The site on this antibiotic biosynthesis monooxygenase from Gammaproteobacteria poses a mixed chemical problem. A largely helical surface sets leucines among acidic and amide side chains, next to a loop and strands with accessible backbone groups. A partner has to cover the nonpolar patches without stranding polar groups that would otherwise be bonded to water. All structures and changes in binding described here are computed, and none has been checked by experiment.

Target sequence: MFIVTVVFEIKPEKLQNFMTEMLLQADNSLLLEPDCHQFDVCQETDEPNRVFLYEVYSNEPAFQVHLASEHFATFSAHTHEWINEKTVNTWLRS

The starting binder, an 82-residue minibinder that meets the site with two helices: QSLKERIEQLQIEQAILNVPRKKLRAEFMALKRAKQAAKDSGDEEEYEKLKEKAAKVKAEYMEVMAKMREVAGELEEAQEQQ

Predicted starting complex, target first:
């Protein structure tokens, strides 16, 4: 399994809009991508503007399919100005 | 109705819609896993049964998502007017 973690720092005044778009994107990935197996959207307990994603794909090519998807492009277009910082890490699950 | 009240109503509607979204998402993911297990075991009858059930749950979930997107669009528009 190929693991992706993402941490966003979101503008406070855009947090509710971001969470709506993020949940729709997470659900689109699960529903439309056969090789997306898990997509969790989390907020830090004391810093709700800090949003954490935990994503599970069959392999790295499956993650590239996600990045190339129309629903990911739509999410990016709606949200890019709301994001102060984005950090992406990738992992192989043993 | 004021712009602030409109925004609050839309946020409440999102919270209400989020309940069936989570329930249907969980049902779909459980069926997706069960369908894979049936495929791996070669149980073709169970696989087809789960596939049909998953398709019905997906259709209901997509209806909720369509409403979520509509509310999100209205919320974004209202907030741009503040």
């Amino acid at each position: 399994m190929f693991i992706v973690t993402v941490v966003f720092e979101i503008k406070p005044e855009k947090l509710q809009n971001f969470m709506t778009e993020m949940l729709l994107q997470a659900d689109n990935s699960l529903l439309l991508e056969p090789d997306c197996h898990q997509f969790d959207v989390c907020q830090e307990t004391d810093e709700p503007n800090r949003v954490f994603l935990y994503e599970v794909y069959s392999n790295e090519p499956a993650f590239q399919v996600h990045l190339a998807s129309e629903h990911f492009a739509t999410f990016s277009a709606h949200t890019h100005e709301w994001i102060n910082e984005k950090t992406v890490n990738t992992w192989l699950r043993s | 109705q004021s712009l602030k009240e409109r925004i609050e109503q839309l946020q409440i509607e999102q919270a209400i819609l989020n309940v069936p979204r989570k329930k249907l998402r969980a049902e779909f993911m459980a069926l997706k896993r069960a369908k894979q297990a049936a495929k791996d075991s070669g149980d073709e009858e169970e696989y087809e049964k789960l596939k049909e059930k998953a398709a019905k749950v997906k259709a209901e979930y997509m209806e909720v998502m369509a409403k979520m997107r509509e509310v999100a669009g209205e919320l974004e528009e209202a907030q741009e007017q503040q």

Each mutant is compared with the working design, the best one so far. Swapped residues always belong to the binder.

## K58W, E76N, Q79H

On helix 2, K58 lies against target L31 and hydrogen-bonds to its backbone, E76 rests on target W82 near the like-charged E21, and Q79 bonds to target N17. The predicted verdict on K58W, E76N and Q79H is essentially unchanged binding, and the starting design stays.

W58 keeps the L31 contact without the bond, N76 meets N17, and H79 has no lasting partner. Relief of charge repulsion may offset the lost bonds.

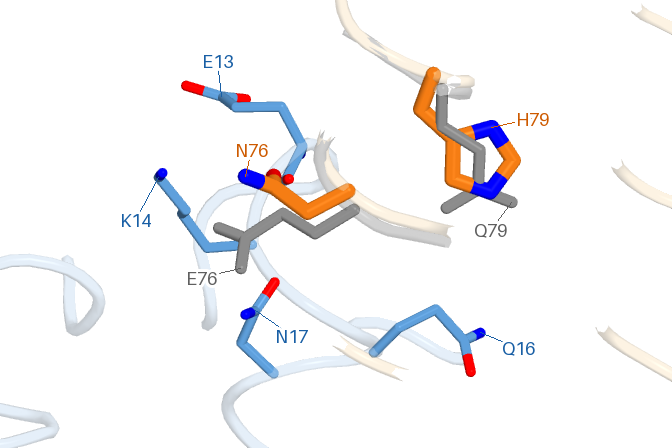
E76N and Q79H near target Q16 and N17, with the old binder overlaid on the new pose, old side chains in gray, new ones in orange and target residues in blue. The close-ups each come from a single predicted structure, whose polar contacts are dashed; the description keeps to bonds found in a majority of the models.

## Q14H, R25Y, A72V

Helix 1's Q14 and helix 2's A72 both contact target T20. R25, on helix 1, forms a salt bridge with target D27, lies along L30 and bonds to the F39 backbone. Swapping in Q14H, R25Y and A72V is predicted to leave a much weaker binder.

The mutant cannot be placed reliably, so its contacts are unknown. Losing arginine's charge beside an aspartate is a plausible cause, but no swap is isolated.

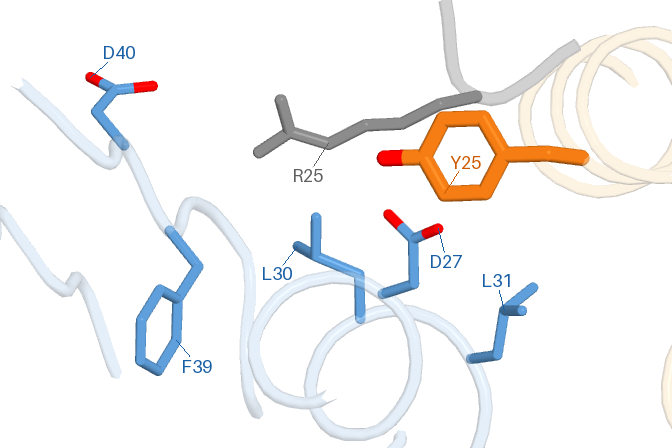
R25Y with target D27, L30, L31, F39 and D40.

## K58V

K58V alone replaces the lysine that contacts both the side chain and backbone of target L31. Benchmarked against the working design, it ranks about equally for predicted binding and is not retained.

Valine still meets L31 but cannot make the hydrogen bond, which therefore seems dispensable.

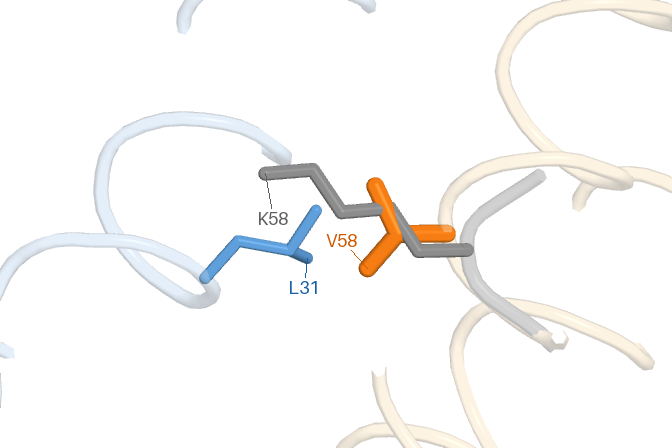
K58V beside target L31, with the old binder overlaid on the new pose.

## L3I, M29V, E52A

M29, on helix 1, leans on target L30, while L3 and E52 have no persistent target contact. With L3I, M29V and E52A, predicted affinity improves greatly, and this mutant becomes the working design.

V29 still meets L30, and I3 and A52 stay clear of the interface. A compact valine could cost less to immobilize than methionine, and alanine could stabilize helix 2. No new contact explains the gain, and the credit cannot be divided.

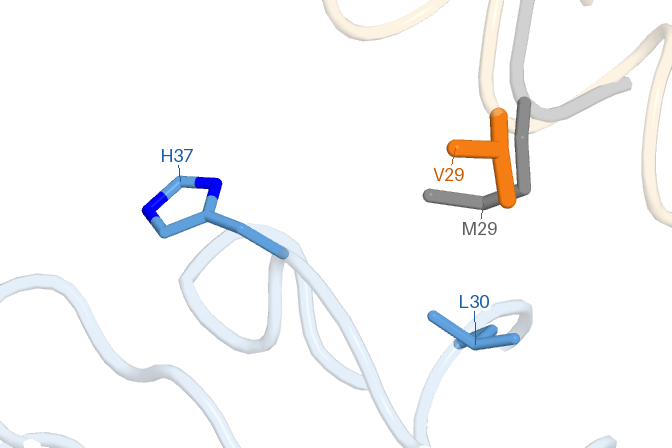
M29V with target L30 and H37.

## G73D

G73, on helix 2, has no regular partner on the target. Given G73D, the binder is predicted to bind worse, and the swap is dropped.

The new carboxylate sits near target E21, as the binder's E76 already does. Added repulsion probably outweighs a new bond from binder Q79 to target Q16.

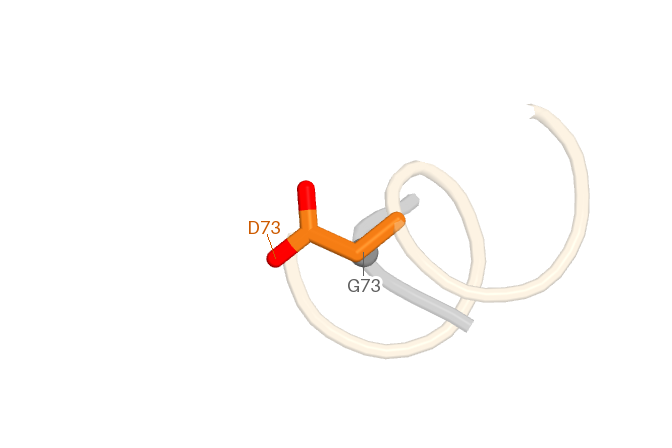
G73D, with no target residue near enough to be drawn.

## K32H

K32, on helix 1, hydrogen-bonds to the backbone of target L30, E33 and C36, where a helix runs into a loop. With K32H introduced, computed affinity falls sharply.

Histidine settles against target H37 without those bonds, and binder V29 loses target L30. Lysine's long chain and ammonium tip can reach several backbone carbonyls together, which a shorter, rigid ring probably cannot.

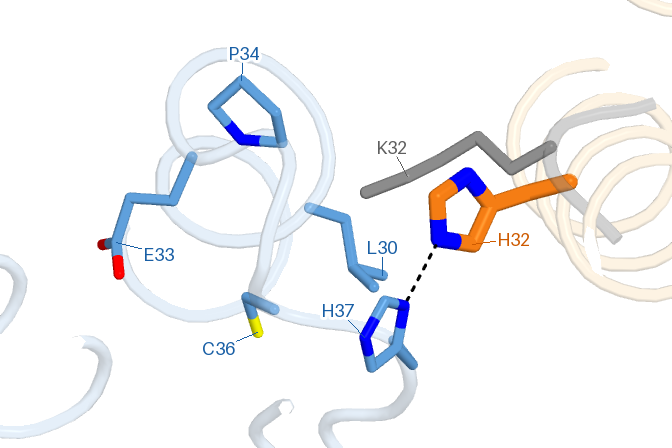
K32H with target L30, E33, P34, C36 and H37.

## K32Y

K32Y puts a phenol in place of the same backbone-bonding lysine. The predicted verdict is reduced binding.

Tyrosine only grazes target L31. The binder moves, and its R25 loses the bond to the target's F39 backbone. A hydroxyl on a bulky ring appears a poor substitute for the ammonium group.

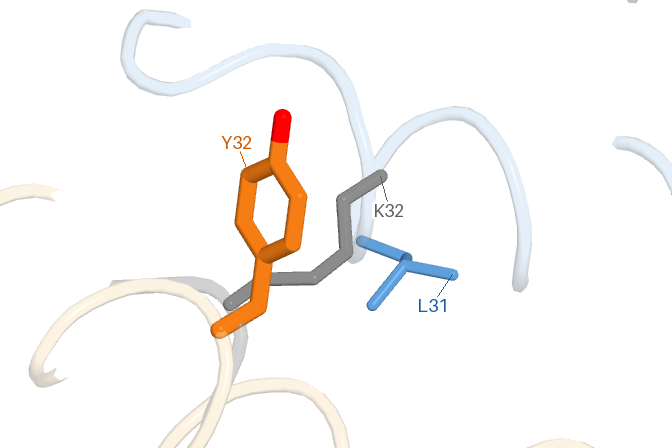
K32Y near target L31, with the old binder overlaid on the new pose.

## R21M, K32M, R33K

On helix 1, R21 lies against target L23 and pairs with D27, K32 holds the target's loop backbone, and R33 brushes target Q38. Swapping in R21M, K32M and R33K is expected to leave a weaker binder.

M21 only skims target L24 and D27, and neither M32 nor K33 keeps a partner. Methionine offers length without charge, so the lost salt bridge and backbone bonds may both contribute.

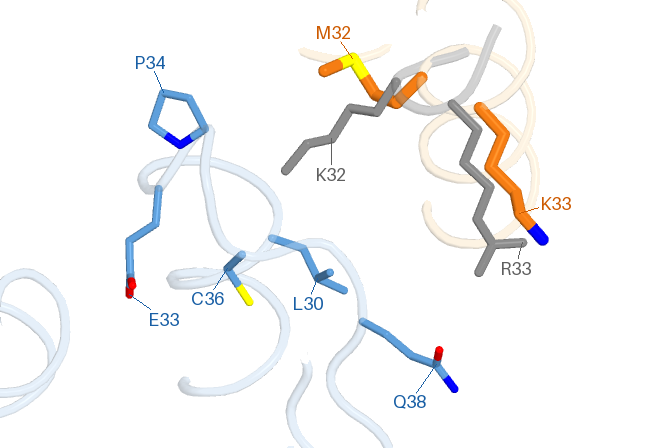
K32M and R33K with target L30, E33, P34, C36 and Q38.

## K32M, M62V, M65K

Across from the loop-binding K32, helix 2's M62 lightly touches target L31, and M65 spreads over target L24, D27, N28 and L31. Benchmarked against the working design, the K32M, M62V and M65K mutant ranks lower for predicted binding.

The binder repositions, M32 and V62 sit free of the target, and K65 retains only L24. A charged tip may suit this leucine-lined patch poorly, although K32M could account for the loss by itself.

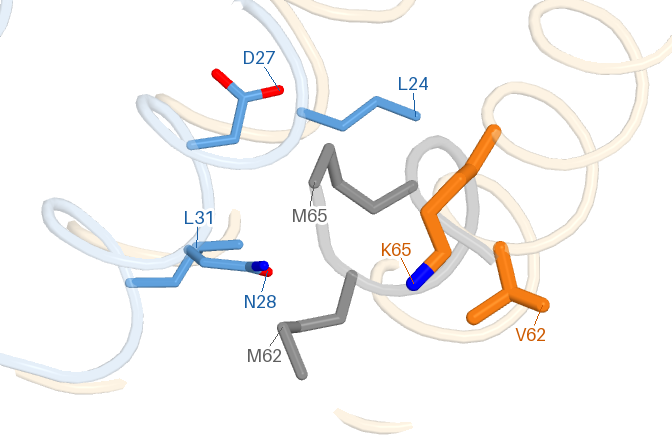
M65K and M62V with target L24, D27, N28 and L31.

## R21A, R25M, F28V

Along helix 1, R21 contacts target L23 and D27, R25 contacts target L30 and the F39 backbone, and F28 covers target L31. With R21A, R25M and F28V, predicted affinity worsens greatly.

In the altered pose, A21 is out of contact, M25 lies against D27 and L30, and V28 scarcely reaches L30 and L31. The target's aspartate loses its countercharge while its leucine loses aromatic cover, and either could be costly.

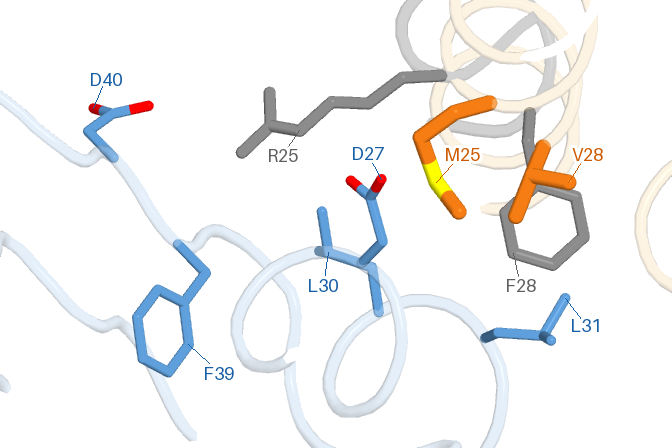
R25M and F28V with target D27, L30, L31, F39 and D40.

## V29I

V29I adds one carbon to the valine resting on target L30. Given this swap, the binder is expected to bind far worse.

Isoleucine still meets L30, and the contacts do not explain so large a drop. Space may be tight here, which would fit valine also being preferred to methionine, though that comparison includes other swaps.

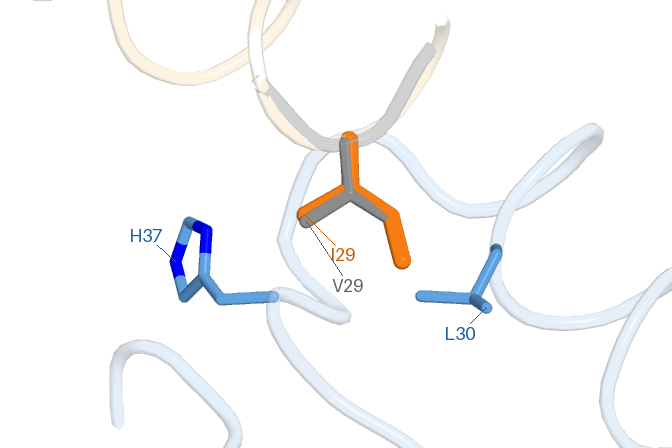
V29I with target L30 and H37.

## K32I

K32I places a branched hydrocarbon where lysine bonds to the target's L30, E33 and C36 backbone. With it introduced, modelled affinity falls steeply.

I32 makes only glancing contact with target L31. The binder is displaced, and its R25 and K58 also lose their bonds to the target backbone, suggesting that K32 helps register the whole interface.

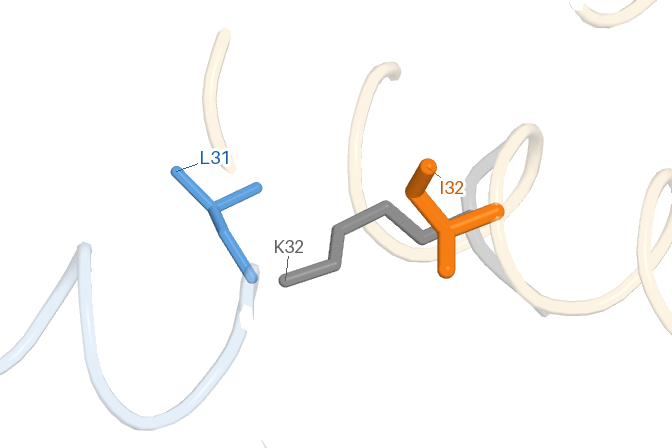
K32I near target L31, with the old binder overlaid on the new pose.

## K32Y, M65Y, R69L

K32 ties down the target's loop, M65 covers the target patch from L24 to L31, and R69, on helix 2, lies against target L24. The predicted verdict on K32Y, M65Y and R69L is greatly reduced binding.

Y32 bonds to the target's P34 backbone, and Y65 touches L24 and bonds to N28, while L69 just brushes E21 and L24. Binder R25 and V29 both lose target L30. The new bonds apparently do not compensate, and since K32Y alone costs less, the helix 2 swaps probably add to the loss.

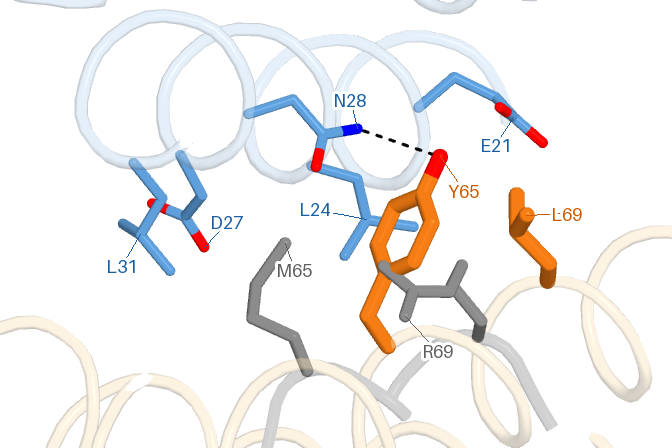
M65Y and R69L with target E21, L24, D27, N28 and L31.

## K32M

K32M alone keeps a flexible chain but removes the amine that bonds to the target backbone. Swapping it in is predicted to leave a much weaker binder.

M32 finds no partner, the binder reorients, and its R25 and V29 leave target L30. Reach alone seems insufficient. The contacts do not explain why the combined mutants containing K32M lose less.

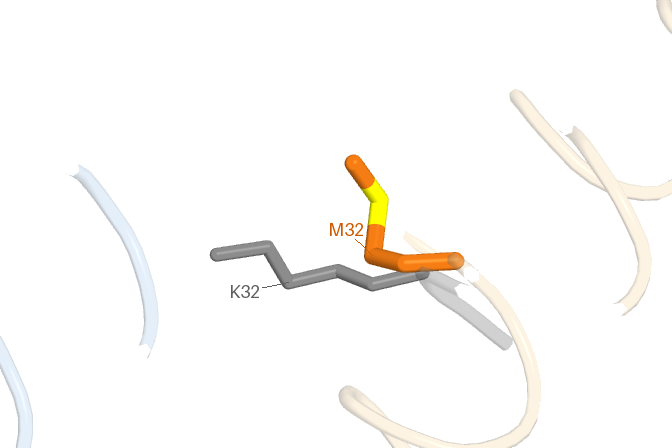
K32M, with the old binder overlaid on the new pose and no target residue near enough to be drawn.

## M68G

M68, on helix 2, makes slight contact with target L24. Benchmarked against the working design, M68G ranks far lower for predicted binding.

Glycine offers no contact, and the neighboring R69 also loses target L24. Because glycine favors helices poorly, a loosened helix 2 may matter more than the small contact removed.

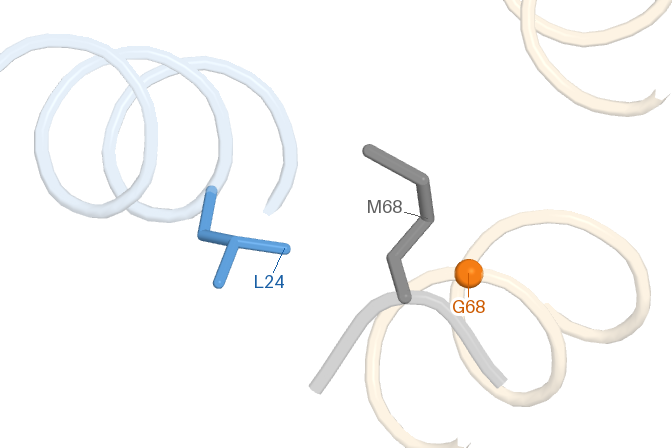
M68G beside target L24.

## K58A

K58A trims the lysine that lies against target L31 and bonds to its backbone. Predicted affinity improves greatly, and the mutant becomes the working design.

Alanine only grazes L31, while binder Q11 regains its packing against target Q16. Tryptophan and valine, tried in the starting design, also give up the backbone bond without evident cost. Alanine's small size and strong helix preference may help, but the contacts alone do not explain the gain.

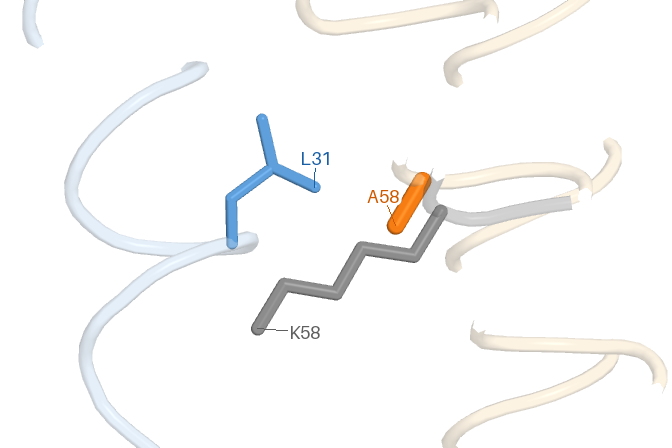
K58A beside target L31.

## What the target asks of a binder

The best design overall carries L3I, M29V, E52A and K58A. It is predicted to bind far better than the start, with a confidently modelled interface.

Final sequence: QSIKERIEQLQIEQAILNVPRKKLRAEFVALKRAKQAAKDSGDEEEYEKLKAKAAKVAAEYMEVMAKMREVAGELEEAQEQQ

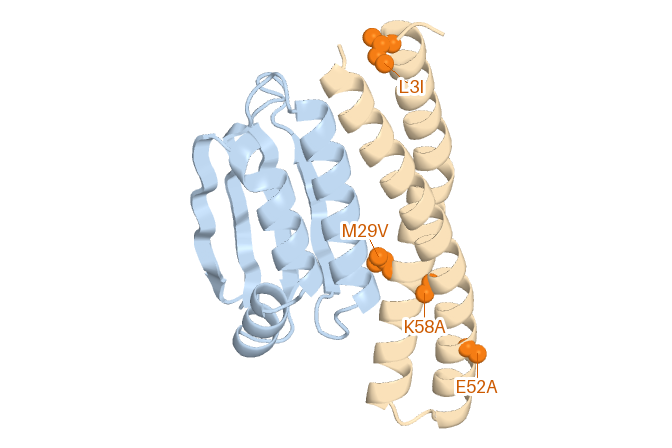
The final complex, with the target in pale blue, the binder in pale orange and side chains that differ from the start as orange spheres.

The predictions most clearly favor lysine at binder position 32, bonding to the target's L30, E33 and C36 backbone, since every replacement tried lowers predicted binding. They also favor keeping R21 for target D27 and R25 for target D40 and the F39 backbone, although these arginines are changed only in combinations.

Between the polar anchors, the favored design covers the target's leucines: V29 on L30, F28, Y61 and M62 on L31, and M65 and M68 on L24. Y61 also bonds to target D27, and R69 pairs with target E21. Further along, binder Q11, E76 and Q79 bond to target Q16, H78 and N17, respectively.

Small side chains are favored in specific places, with valine over isoleucine at 29 and alanine over lysine at 58. The predictions argue against glycine at 68, added negative charge near target E21, and trading the charged anchors of helix 1 for hydrophobic side chains.